Side-chain replacements in a minibinder against an Enterococcus faecium regulator

The surface covered by the binder is a largely hydrophobic, aromatic patch on the M protein trans-acting positive regulator of Enterococcus faecium, formed by a helix near the end of the target sequence and flanked by the chain's two terminal segments. The binder is a helical protein of 87 residues. All structures and outcomes described here come from prediction, and none rests on a binding measurement.

Target sequence: MLENYIERNIFRKVYLCEQLFEFQEIDIEQTAISLRVTTPTILHDLESLAECLEYCIKEQVREKHKYKLVFKHGIALSELTQFLYGQSYFLKFLSYLNCQIKLDRSSILT

Starting binder sequence: SNLMEQIVQALVDFMGMVIEENGPDQDKPLAVMLKMFFGQVKDEDLEELLEIAKERLKEAKDKQERKLLTLQIKALEEVMEERRAAQ

Backbone model:
């Protein structure tokens, strides 16, 4: 559902994050099929994800067909997904636009 | 309309802030953002936004403003062409 309202690379990273949080591993090829992208794209997304969440990761291992990742104790999934969604320029612009138009119009209407 | 003028200006201001915060190499993610935003805008408003962006480009002297308006124009033209091709 959200895939139509957010950048595709951010959507994929959120999906990967959720899978790794729940299951601690993913099958690289099966995930590429599920997300309708190539395996190099999934590997790039995983690298990007690991880089931006480095401070939250306890351990990670890349195997031939699987990627494994364990998050540090006490990390909430919602904290991770909110951080990833926060990188969306589209969502940031919508928030910015809502503030600019609403605040300006409210001031004028007084 | 005044709303469409405000949108063009808000895009210039927002995109400028993105470049200031993240450095100059943001054209690709900003173009993605623009196409996502314009892809949700109805045809009549796309035409108005394009006309406004082109008029502002004619008068803009600032290098960065000219670049950001050019990115908007490119994204608008791409979305409008994609819609024509889908008909």
């Amino acid at each position: 559902m959200l895939e139509n309202y957010i950048e595709r690379n951010i959507f994929r990273k959120v999906y990967l994050c959720e899978q790794l949080f729940e299951f601690q591993e993913i099958d690289i090829e099966q995930t590429a099929i599920s997300l309708r992208v190539t395996t190099p794209t999934i590997l790039h997304d995983l690298e990007s994800l690991a880089e931006c969440l480095e401070y939250c990761i306890k351990e990670q291992v890349r195997e031939k067909h699987k990627y494994k990742l364990v998050f540090k104790h006490g990390i909430a999934l919602s904290e991770l997904t909110q951080f990833l969604y926060g990188q969306s320029y589209f969502l940031k612009f919508l928030s910015y636009l809502n503030c600019q138009i609403k605040l300006d119009r409210s001031s004028i209407l007084t | 309309s005044n709303l469409m003028e405000q949108i063009v200006q808000a895009l210039v201001d927002f995109m400028g802030m993105v470049i200031e915060e993240n450095g100059p190499d943001q054209d690709k993610p900003l173009a993605v953002m623009l196409k996502m935003f314009f892809g949700q805008v109805k045809d009549e408003d796309l035409e108005e936004l394009l006309e406004i962006a082109k008029e502002r480009l004619k008068e803009a002297k600032d290098k960065q403003e000219r670049k950001l308006l050019t990115l908007q124009i490119k994204a608008l033209e791409e979305v409008m062409e994609e819609r024509r091709a889908a008909q």

At the outset, Leu11, Phe14, Met17 and Val18 of the binder's first helix cover target Tyr89, Lys92, Phe93 and Tyr96 between them. From the second helix, Met33 and Phe37 both meet target Phe90 and Phe93. Each design is built on, and compared with, the best one so far, called the incumbent.

The binder with Q40L is predicted to be a stronger hit than the starting design. Gln40, in the second helix, only grazes target Tyr5 and Phe90, whereas leucine packs against Phe90 and forms a backbone hydrogen bond with target Thr110. A nonpolar side chain probably suits the aromatic ring better than an amide does. This design becomes the incumbent.

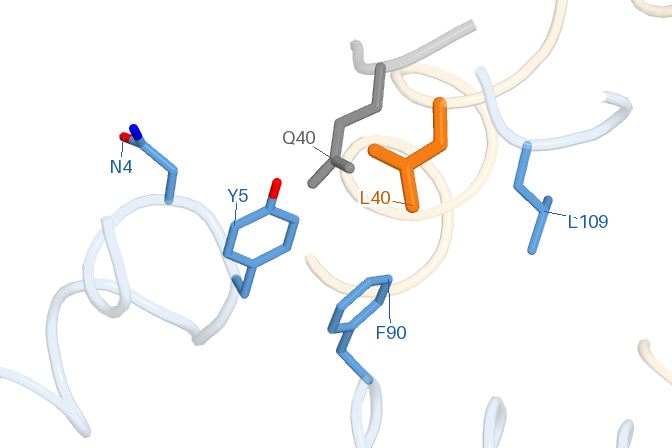
Q40L beside target Tyr5, Phe90 and Leu109, with the old side chain gray, the new one orange and target residues blue. In every panel, a dashed line is a polar contact in that particular model; the text counts only contacts that most of the models share.

The D13A+F14L+M36L variant is expected to leave the binder far less able to bind, and no reliable pose emerges. In the incumbent, Asp13 brushes target Tyr96, Phe14 lies against Lys92, Phe93 and Tyr96, and Met36 covers Tyr5, Ile6, Glu7 and Phe90. Losing the ring at position 14 is a plausible cause, although the replacements cannot be separated.

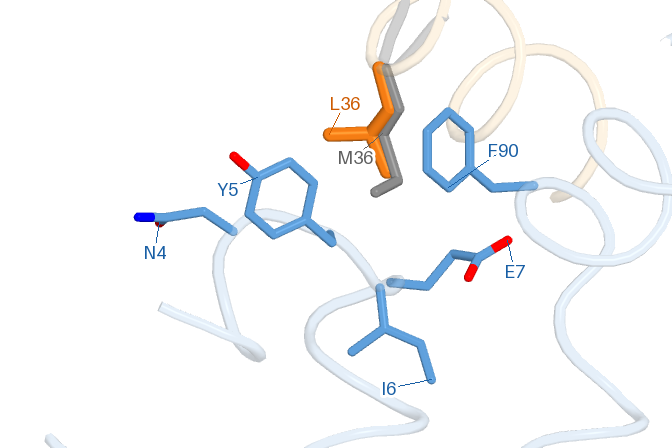
M36L laid onto the earlier pose, near target Tyr5, Ile6, Glu7 and Phe90.

The binder bearing L11W+N22S+M33W is modelled as engaging the target much less tightly than the incumbent, without a dependable placement. Leu11 and Met33 both pack on target Phe93, so tryptophans here may crowd the core. Serine may also be too short to keep the hydrogen bond from Asn22 to target Tyr89.

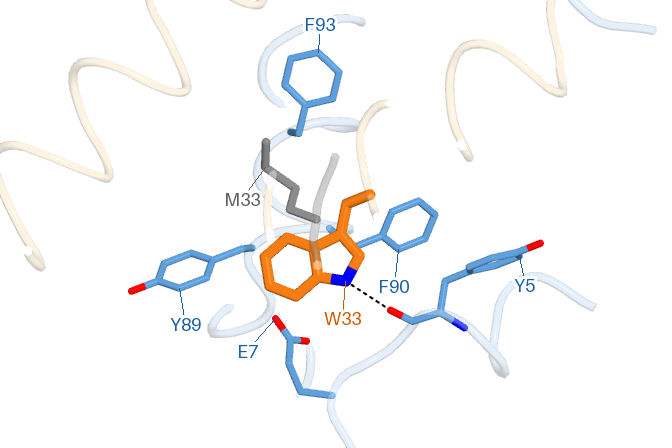
M33W among target Tyr89, Phe90 and Phe93.

For M33D+M36V, predicted affinity falls sharply and the pose becomes uncertain. Met33 ordinarily sits against target Tyr89, Phe90 and Phe93, where burying a carboxylate should be costly. The shorter, branched valine may additionally give up the reach of Met36 toward target residues 5 to 7.

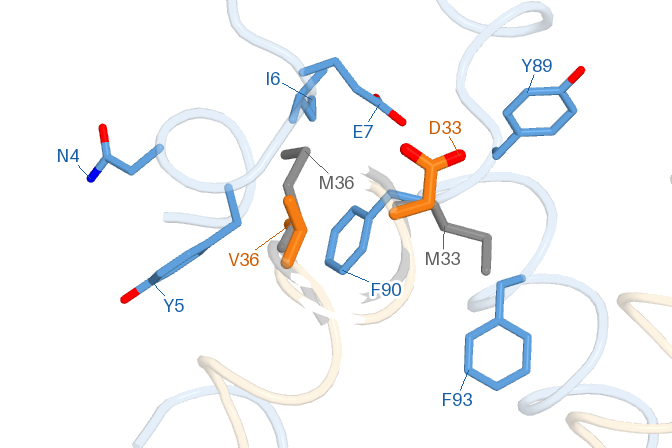
M33D and M36V with target Tyr5, Glu7, Tyr89, Phe90 and Phe93.

Upon I7K+P29Y, the complex is predicted to form far less readily, and the binder finds no convincing position. Binder Ile7 lightly touches target Leu97, Ile101 and Ile108, a nonpolar setting for a lysine charge. Pro29, early in the second helix, packs on target Tyr89, where a large ring might not fit.

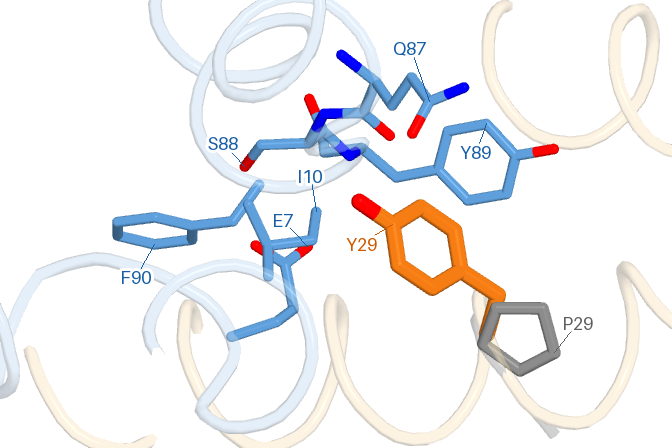
P29Y laid onto the earlier pose, near target Gln87, Ser88 and Tyr89.

Against the incumbent, I7L+F14Y greatly lowers computed affinity and yields no trustworthy pose. Both replacements are conservative, an isomer at position 7 and an added hydroxyl at position 14. The fit of Phe14 against target Lys92, Phe93 and Tyr96 may be exacting, but the contacts do not account for so large a loss.

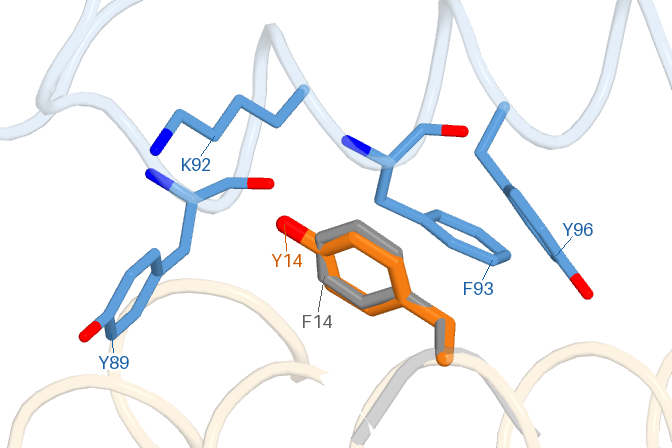
F14Y laid onto the earlier pose, beside target Lys92, Phe93 and Tyr96.

The binder with V18F+D45M is a weaker predicted hit than the incumbent. Phe18 packs on target Tyr89 as valine did, and Met45, in the third helix, only skims target Ser107 and Ile108. Binder Lys28 and Val32 gain contacts, but Gln26 and Leu30 lose theirs with Tyr89, and Met33 leaves Phe93. The bulkier ring may be nudging the binder off its seat.

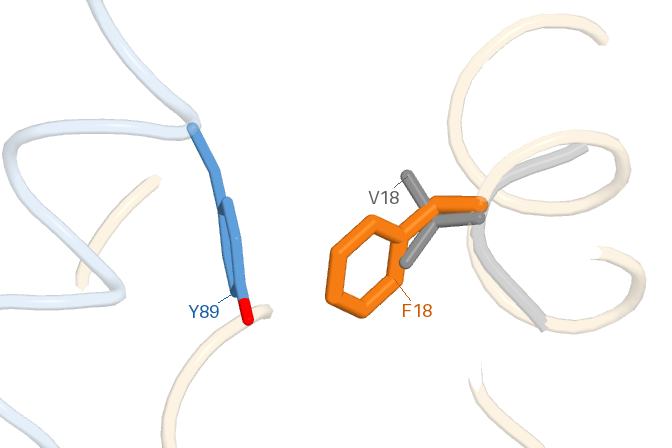
V18F beside target Tyr89, with the old binder laid onto the new pose.

The M33F+K42R variant is thought to leave the binder about as able to bind as before. Phe33 keeps the aromatic partners of methionine and adds target Gly86, while Arg42, in the loop after the second helix, loses lysine's faint contact with the target's tail. Binder Ala10, Phe14 and Lys28 gain packing, but Met36 leaves target Ile6 and Glu7. Gains and losses appear to cancel, and the incumbent stays.

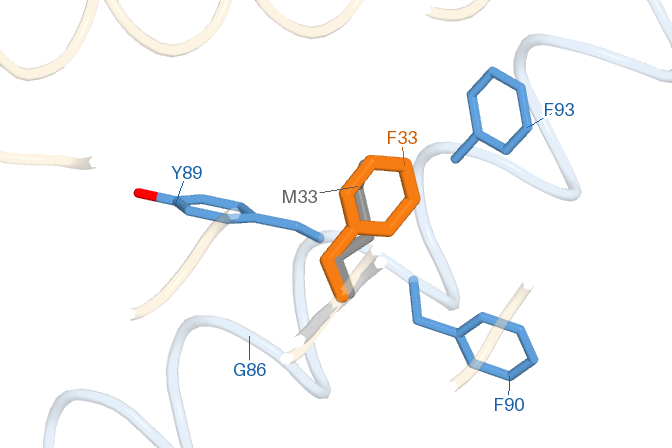
M33F with target Gly86, Tyr89, Phe90 and Phe93, the old binder laid onto the new pose.

The binder bearing D13E+F14W+M36R is predicted to engage far less tightly than the incumbent and has no well-supported pose. Glutamate merely lengthens a peripheral acid, but tryptophan enlarges the ring against target Phe93 and Tyr96, and arginine brings a charge toward target Phe90. Every design altering Phe14 has fared badly, though always with other replacements present.

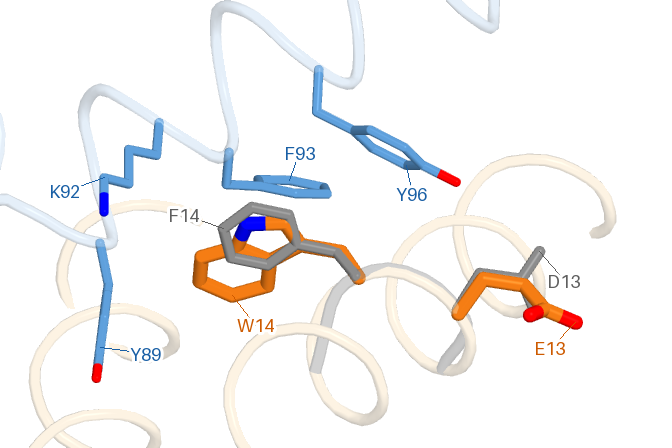
F14W and D13E laid onto the earlier pose, near target Lys92, Phe93 and Tyr96.

For V18I+P29E, computed affinity roughly matches that of the incumbent, which is retained. Both positions pack on target Tyr89 before and after. This rim seems to accept a slightly larger aliphatic group, and even a glutamate, whose charge can presumably remain in solvent.

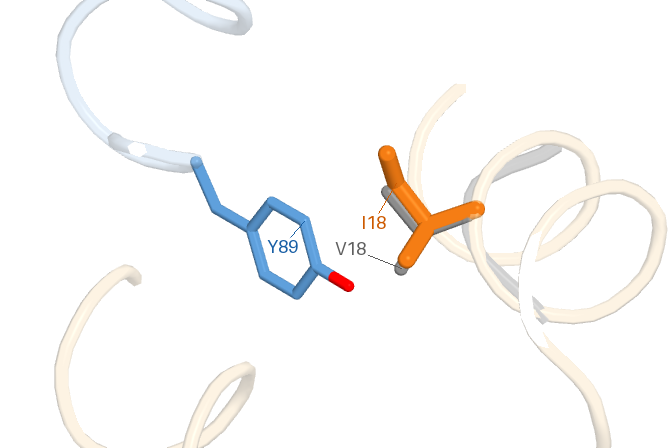
V18I next to target Tyr89.

Upon M36N+G39N+K42R, the complex is expected to form more readily. Asn36 gives up methionine's packing on target Ile6 and Glu7, keeps Tyr5 and Phe90, and hydrogen bonds to the Tyr5 backbone. Asn39 packs on Tyr5, where glycine had no steady contact, and binder Leu40 now reaches target Leu2 and Tyr5. Arg42 only brushes target residues 107 to 110. A better hold on the N-terminal segment is the likely explanation, and all three replacements pass into the new incumbent.

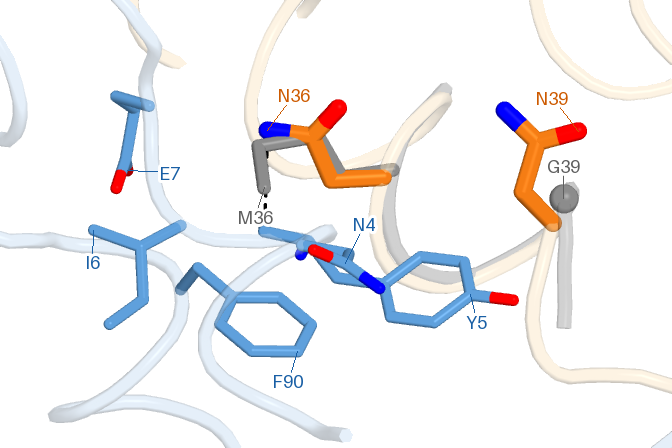
M36N and G39N near target Asn4, Tyr5, Ile6 and Phe90.

With the incumbent as the baseline, A31S keeps predicted affinity about level. Neither side chain at this second-helix position makes steady contact with the target. Binder Asn22 gains a hydrogen bond to target Tyr89 and Arg42 packs on Thr110, without evident benefit, and the replacement is not kept.

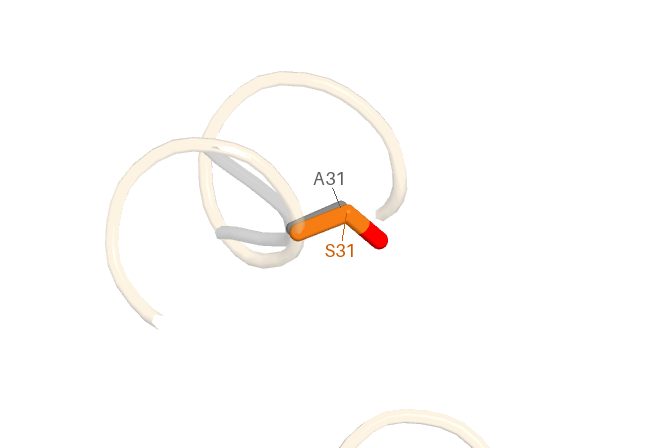
A31S, with no target residue close enough to be drawn.

The binder with L3Q is predicted to be a much weaker hit than the incumbent. Leu3, at the start of the first helix, lightly touches target Ile101, Leu103 and Ser107. Glutamine holds no steady contact and the whole pose shifts, suggesting that the amide finds no partner in this background.

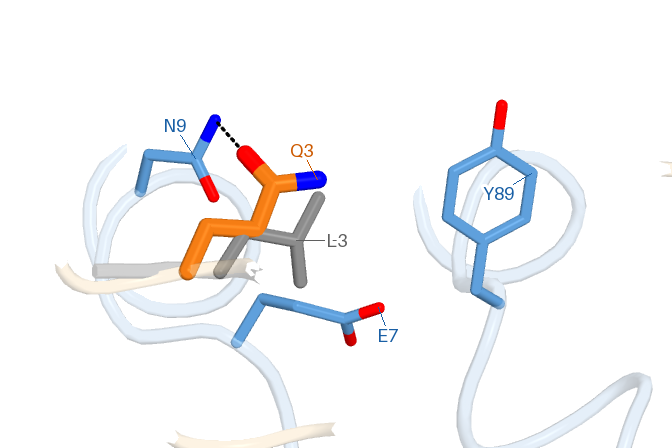
L3Q with target Glu7, Asn9 and Tyr89, the old binder laid onto the new pose.

The L3Q+D45N variant is expected to leave the binder better able to bind. Gln3 now hydrogen bonds to the backbone of target Lys102 and Asp104 and packs on Leu103 and Ile108. Asn45 bonds to the backbone of target Ser107 and Ile108, where aspartate only grazed Ser107. Binder Met4, Ile7 and Leu40 also gain packing on target Ile108, Leu103 and Leu94, respectively. Unlike aspartate, asparagine can donate hydrogen bonds, and it may hold the tail where Gln3 can reach it. D45N thus reverses the effect of L3Q, although it is untested alone. The pair becomes the incumbent.

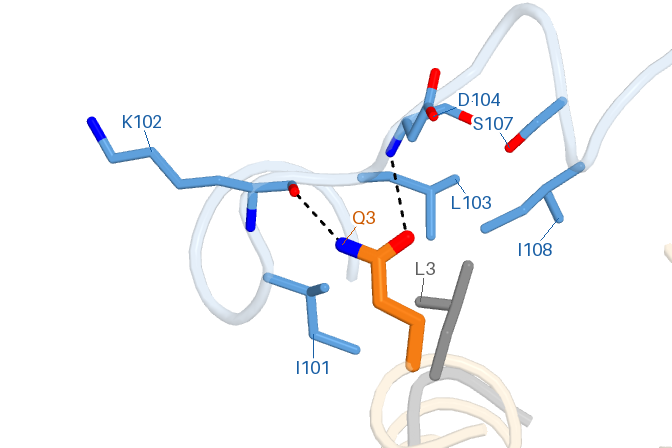
L3Q beside target Lys102, Leu103, Asp104 and Ile108.

The binder bearing M4F+L30I+N36W is modelled as engaging less tightly than the incumbent. Phe4 keeps methionine's contact with target Ile108, but Ile30 loses that of leucine with Tyr89. Trp36 packs on target Gln87 and Phe90 and forfeits the bond to the Tyr5 backbone. Binder Asn39 and Leu40 also leave Tyr5, and Met33 leaves Phe93, losses that apparently outweigh new packing along the first helix.

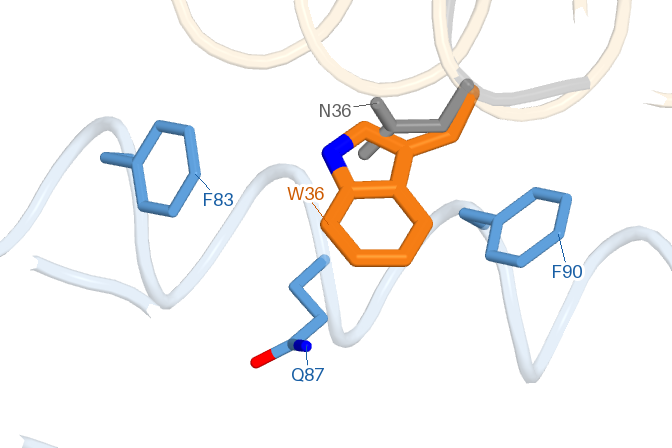
N36W with target Phe83, Gln87 and Phe90, the old binder laid onto the new pose.

For L30F+V32I+N39R, predicted affinity is close to the incumbent's. Phe30 and Arg39 preserve packing on target Tyr89 and Tyr5, and Ile32 rests on target Glu7, which valine only brushed. Binder Gln3 loses its bond to target Lys102, and Met33 its contact with Phe93. The larger side chains bring no net gain and are not kept.

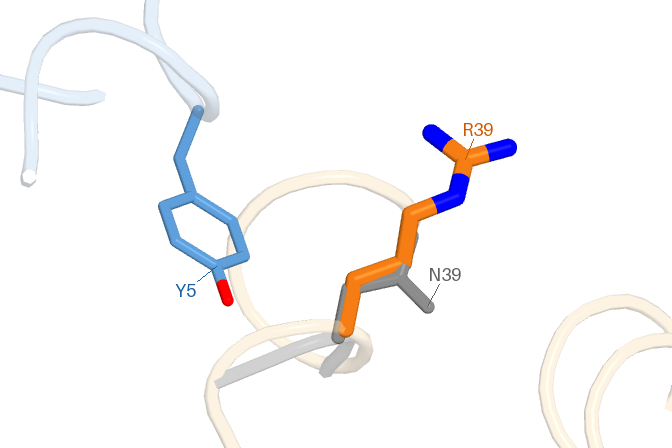
N39R beside target Tyr5.

The best design overall therefore carries L3Q+M36N+G39N+Q40L+K42R+D45N. It is predicted to bind far better than the starting design, through a confidently modelled interface in which Arg42 packs along target residues 107 to 110 and hydrogen bonds to their backbone.

Final binder sequence: SNQMEQIVQALVDFMGMVIEENGPDQDKPLAVMLKNFFNLVRDENLEELLEIAKERLKEAKDKQERKLLTLQIKALEEVMEERRAAQ

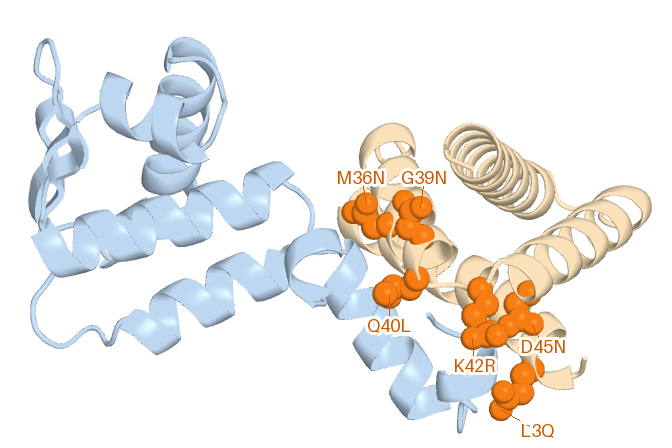
The final complex, with the target pale blue, the binder pale orange and side chains that differ from the start as orange spheres.

The predictions favor a closely fitted hydrophobic core, with binder Leu11, Phe14, Met33 and Phe37 covering the target helix from Tyr89 to Leu97, and leucine at position 40 against Phe90. At the edges they favor amides that can bond to the target's backbone: Asn36 at Tyr5, accompanied by Asn39 and Arg42, and Gln3 together with Asn45 along the tail. Positions 18, 29, 30 and 39 tolerate some variation, as does position 33 when given phenylalanine. The predictions disfavor Gln3 without Asn45. On the weaker evidence of combined replacements, they also disfavor altering Ile7 or Phe14, placing a charge at 33, or introducing large rings at 11, 18 or 36.